Fitting a minibinder to a helical surface of YjjG

A helix on a protein's surface poses a mixed chemical problem: nonpolar side chains lie beside charged ones, and a partner must cover the former while leaving the latter water or a countercharge. The target here was such a surface on the pyrimidine 5'-nucleotidase YjjG from Bacteroides sp. 214, and the binder was a 65-residue minibinder. All structures and shifts in binding were computed, not measured.

Target sequence: MTGLKDIKVISFDYGGTLDLPGTHWFKFLWELIQTNFIQDIPVSKEDFWEAYVYGEQQLERIVVPLDTGLLGILRCKCQYEIDYLAERKLLPDISEERKKQLVARFASWIAMSIQEGNNYKENVEVLSKLSKTYQVNIVSNYYGNLKAILDEAGFLPYITHVIDSTVVGIRKPDSGIWKLAIEASRCRPEEMLVVGDSMKNDILPAQSLGCITVWLTKETSKEYDGIVIESLFELLQMLNAI

Starting binder: MLEEAVEFFKKLAKEDEEVLKIVFAEFLEELKRRSGDGSLYKEFSRLYAESPEGKKALAEYARNR

Folding the sequences together gives this model.
């Protein structure tokens, strides 16, 4: 692992990385619908993808209170997705009251499933241990409330810099967001390890700046010959072995 | 896993929305389906009943079945 001994800073993506186990949020939501909401949201994967994209676009345009927690932001996200599907007549006809209840149920199941299925205590423990040796940053496309989300999840005590795309006005895949992390950390790019689940949003932009990258995924790629992990525990083990 | 679900419901018990009661009941029914011997449901219930709020929620669920 060339250059790992010179690492001083580890910058993590949040979405799909710390809150999910190397899984894109769309895939996670689609699987939840198929498991728990098939009768309520009986749509094609392609139609849900369009609703998902619409929801993300709306969240980029609105201002949420900076102290909004996970359930709060999920209620907004689900409201946009369900409204999108309903307006296009892709859902069964339901009253506005039942639509409101569906939004709240869907958001609550998402929040619970993240907490149950992703052991936040394990990930918090990994960051706690890494923060004893490294500066730890979080760099994410988010909605302005990333600091509140990290506090709610228990990560915040171990994080030096929180870079929320909405707060700083730069979004991935623009490498400028990673450049902000480098500048805030007062390190050289080659002294920063970037950990993320997205080749497009995290790995390629960070590599273009000269950062060392770790791709969190269960997939393989013939074009990526860098470090791959399937869990944050593997990252901790790898760094402890040097 | 079950301990994280317990903590989720403990945090949100103070918000006590009708929707959260529905989600709680749905989660308990899902736990019964996940294990044929009911072991997940029993373990979650044991952990959640360690608090007065948990005992009340479980009793309400049982009363409404």

Each variant was built on the running best, initially the starting binder, and compared with it.

Per the model, binding after E4S moved downward. In binder helix 1, E4 had rested against target Q115, and the variant could not be placed reliably on the target. Serine may have been too short to keep that contact, though the contacts alone did not establish the cause. The change was dropped.

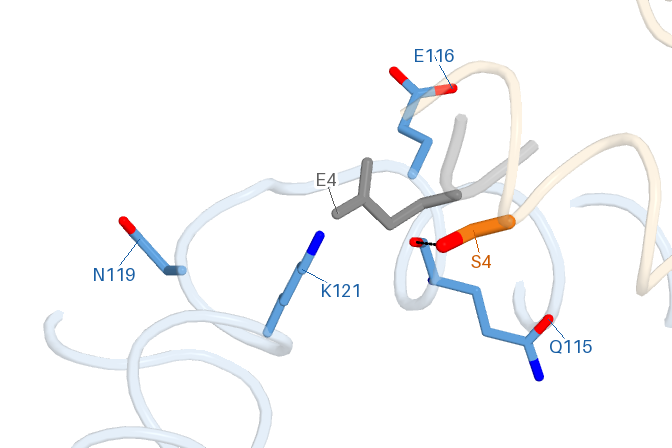
E4S near target Q115 and E116, with the old side chain gray, the new one orange and target residues blue. These views use one predicted model apiece and draw its polar contacts as dashes; some don't hold up in repeat predictions, and the text doesn't count them.

The F27H substitution sharply reduced predicted affinity. F27, in binder helix 2, had lain against target M112 and E116, and with histidine no convincing complex emerged. Histidine retains a ring but is smaller and more polar, so it probably made a poorer cover for the methionine. F27 stayed.

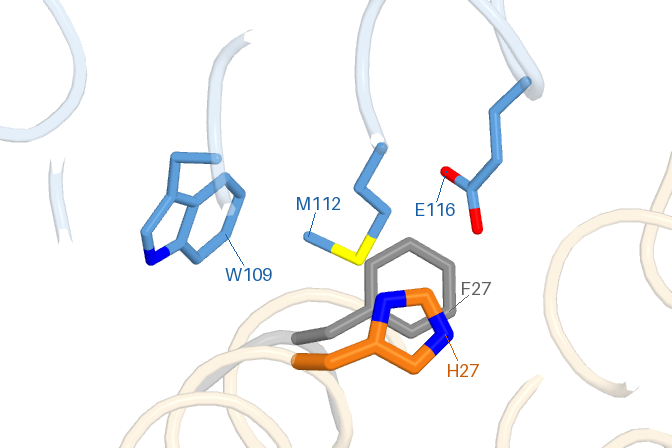
F27H with target W109, M112 and E116.

Summary for I22W: a predicted setback. I22, in binder helix 2, had leaned on target R105, whose charged tip sits on a hydrocarbon stem. The variant's placement was uncertain, but the bulky indole may not have fitted where a compact aliphatic group had. Isoleucine was retained.

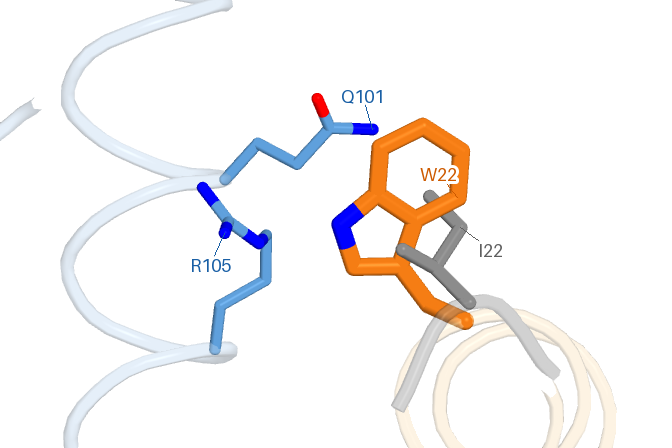
I22W laid onto the earlier design's pose, with target Q101 and R105.

The V23Y/F27M mutant was expected to bind far less avidly than the running best. In binder helix 2, V23 had nestled among target R105, S108 and W109, a turn away from F27. No dependable bound arrangement was found. Tyrosine may have crowded the valine's niche, and methionine lacked the flat ring of phenylalanine, but their effects could not be separated. Both were discarded.

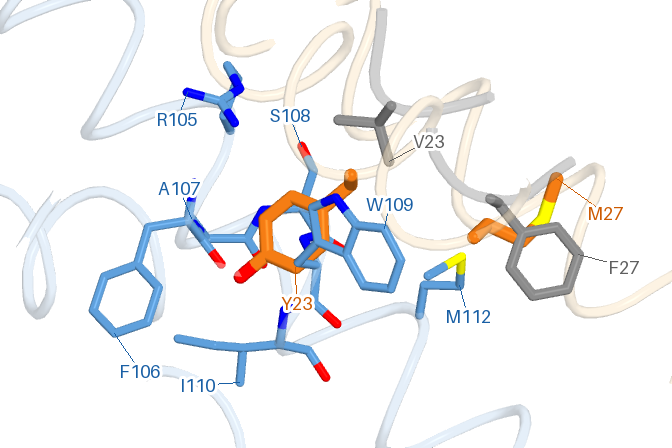
V23Y/F27M laid onto the earlier design's pose, with target R105, S108, W109 and M112.

The M1S variant was probably tighter than the running best, by prediction. At the binder's N-terminus, methionine had rested against target E116; with serine, the two backbones formed a hydrogen bond. Binder E4 also gained a backbone hydrogen bond to target Q115, while binder F8 lost touch with that glutamine. The smaller side chain perhaps let the terminus approach more closely. M1S was carried forward.

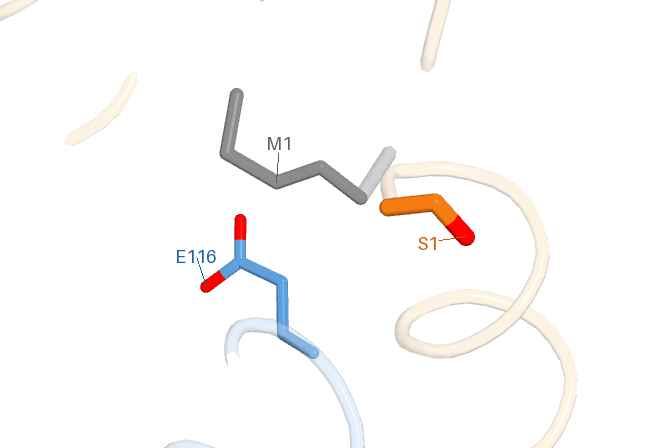
M1S with target E116.

Modelled binding after E4G/V19I moved upward. Glycine gave up the hydrogen bond to target Q115 and only grazed Q115 and E116. In binder helix 2, V19 had by then touched only target A104, whereas isoleucine also reached R105. The extra carbon may have improved packing, but neither change was tested alone. Evidently glutamate was dispensable at position 4 in this setting, so lost contact was at best a partial explanation for E4S. Both changes were kept.

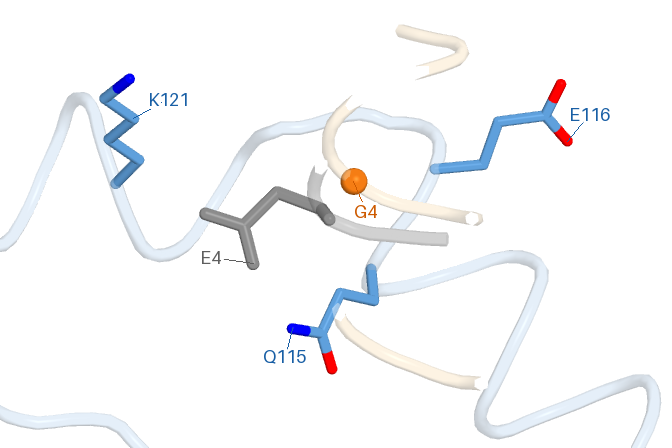
E4G with target Q115, E116 and K121.

The I22Q/R34N substitutions greatly reduced computed affinity. Along binder helix 2, I22 had met target R105, and R34 had formed a salt bridge with target E116. The variant had no trustworthy bound structure. Glutamine made a nonpolar contact residue polar, and asparagine lacked arginine's charge and reach; either or both could have been responsible. Neither was kept.

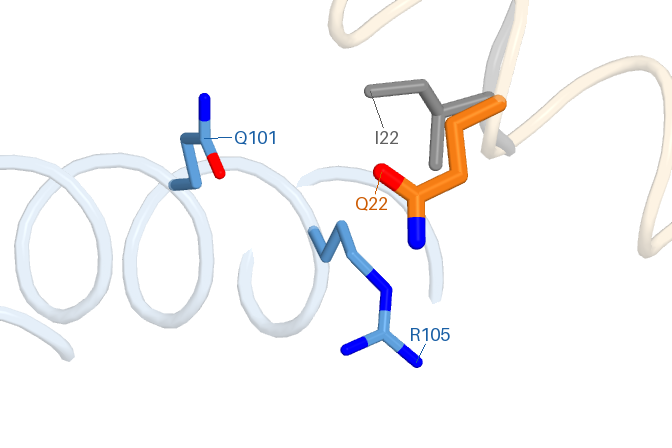
I22Q with target Q101 and R105.

Summary for K11M/E30F: a setback in the model. K11, in binder helix 1, had formed a salt bridge with target E152, while the uncharged methionine merely brushed E152 and Q115. In helix 2, F30 lay against target W109, as glutamate already had, and binder F27 lost contact with target E116. The pair seemingly surrendered contacts without finding a substantial new partner, and it was set aside.

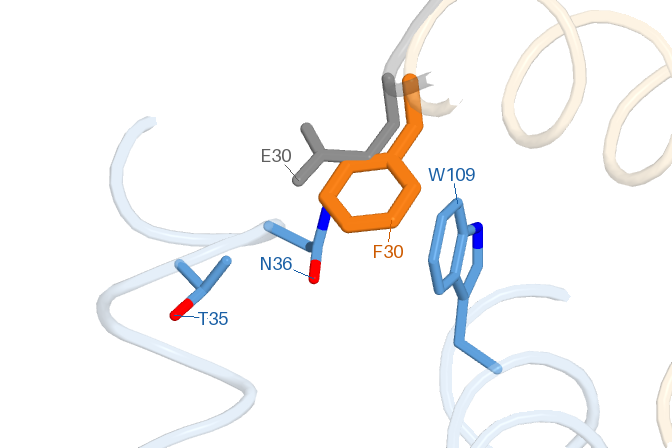
E30F with target T35, N36 and W109.

The F24L mutant was predicted to bind far more avidly than the running best. Neither residue at this position in binder helix 2 made a persistent target contact, so the contacts did not explain the gain. Leucine might have altered how the binder's own helices packed, and thus how they presented the binding face. F24L joined the running best.

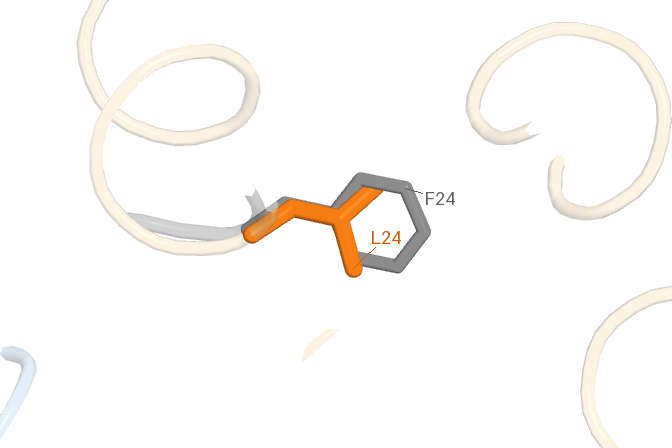
F24L, with no target residue close enough to be drawn.

The F8K variant was probably much looser than the running best, according to the model. From binder helix 1, F8 had spread across target S108, A111, M112 and Q115. With lysine, no credible complex was obtained. Replacing a broad nonpolar ring with a flexible charged chain likely spoiled that packing, since burying an unpaired charge is costly. F8 remained.

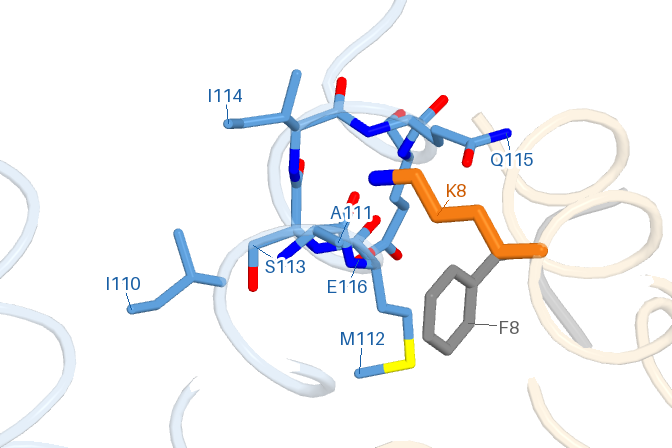
F8K laid onto the earlier design's pose, with target A111, M112 and Q115.

Per the model, binding after K11E moved neither clearly up nor down. By this stage binder K11 only skimmed target Q115 and E152, and glutamate made no lasting contact. Tolerance of a charge reversal suggested that the earlier salt bridge was not needed in this design. The running best kept lysine.

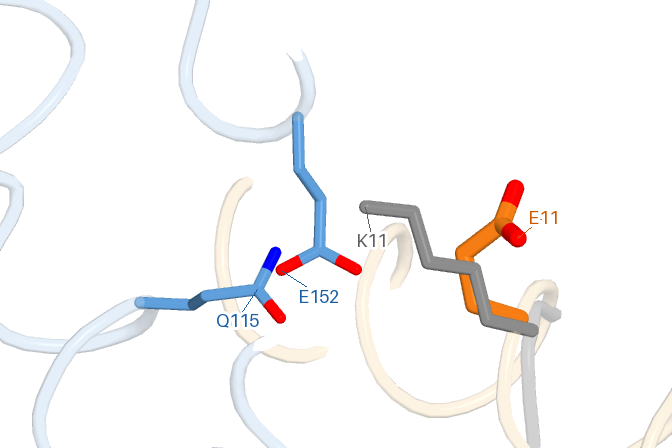
K11E with target Q115 and E152.

The S1Y/L12I substitutions reduced predicted affinity. Tyrosine preserved the terminal backbone hydrogen bond with target E116 and added contact with N119. In binder helix 1, L12 had lightly touched target L71, R75 and S108, whereas isoleucine settled against L71. Binder F8, however, lost target Q115. That loss had also accompanied M1S, so the contacts gave no clear explanation. Both changes were dropped.

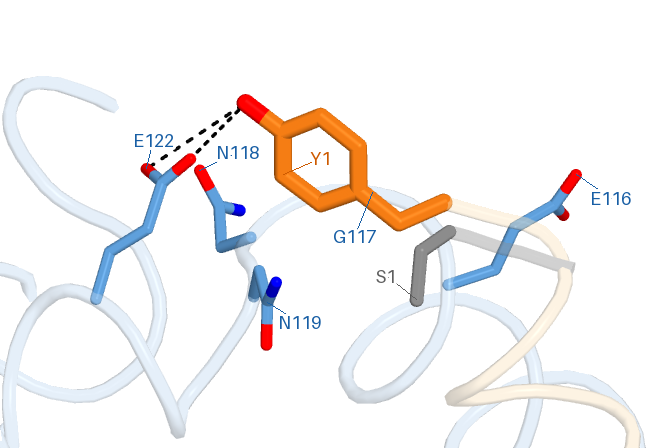
S1Y with target E116, G117, N118 and N119.

Summary for R33P: a computed setback. Neither side chain held on to the target from this position in binder helix 2. Proline lacks the amide hydrogen that helical hydrogen bonding requires, so it may have distorted the helix beside binder R34 and its salt bridge. The change was not kept.

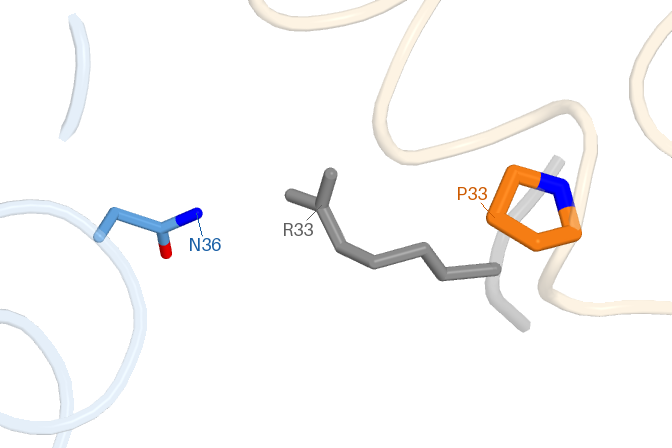
R33P with target N36.

The F27N mutant was expected to bind much less avidly than the running best. Binder F27 now covered target W109, M112 and E116, and the asparagine variant could not be positioned with confidence. As with histidine, a smaller, more polar residue apparently could not replace the phenyl ring against tryptophan and methionine. F27 again stayed.

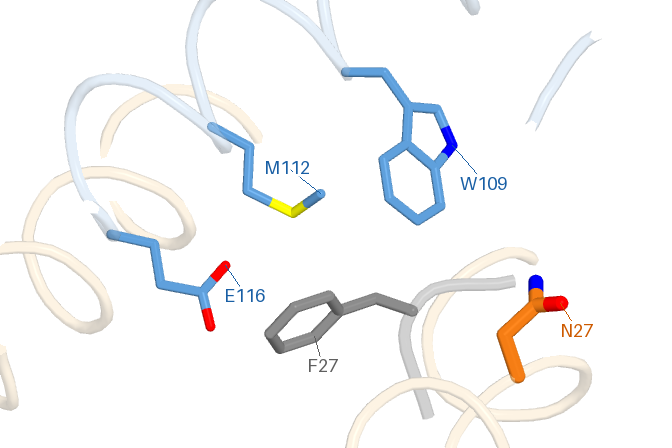
F27N laid onto the earlier design's pose, with target W109, M112 and E116.

The R33S variant was probably indistinguishable from the running best in predicted binding. Like arginine, serine made no sustained target contact from binder helix 2. This suggested that R33P had suffered from proline's effect on the backbone rather than from losing arginine. R33 was retained.

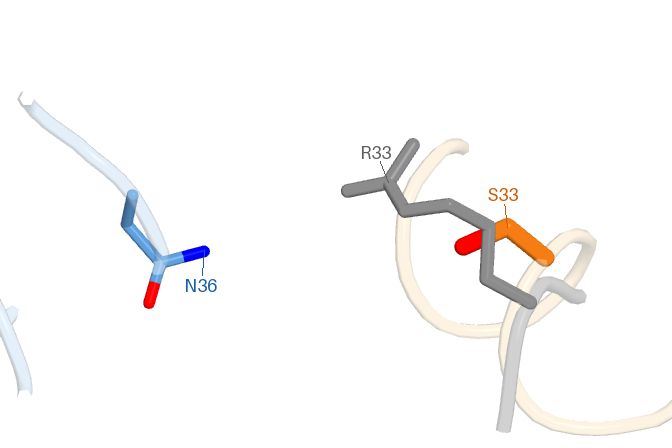
R33S with target N36.

The best design overall carried M1S/E4G/V19I/F24L. It ranked far above the start in predicted binding, and its interface was modelled with confidence.

Final binder: SLEGAVEFFKKLAKEDEEILKIVLAEFLEELKRRSGDGSLYKEFSRLYAESPEGKKALAEYARNR

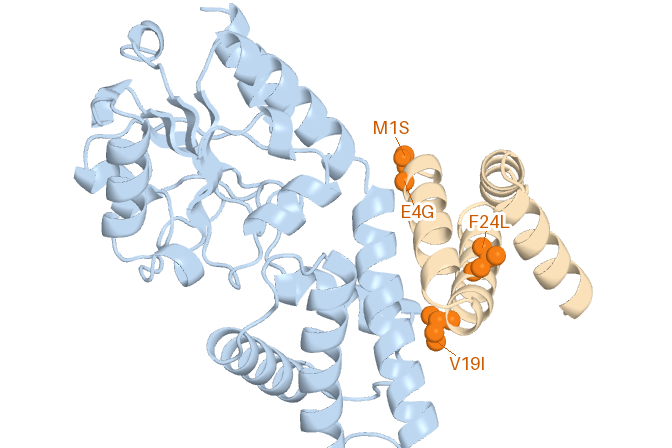
The whole final complex, with the target pale blue, the binder pale orange and side chains that differ from the start as orange spheres.

Taken together, the predictions favored a nonpolar center on the binder: phenylalanines at 8 and 27 around target M112, supported by F9, with compact aliphatic residues at 19, 22 and 23 along the target helix from Q101 to W109. Polar contacts framed this center. Binder E26, never varied, paired with target R105 and hydrogen-bonded to W109, while binder R34 paired with target E116. The predictions also favored serine at binder position 1, whose backbone bonded to target E116, and leucine at 24, outside the contact surface. Positions 11 and 33 tolerated some polar replacements. The things to avoid were polar or charged residues at 8 and 27, great bulk at 22 and proline at 33, and, less certainly because they came in paired changes, tyrosine at 23, glutamine at 22 and loss of arginine at 34.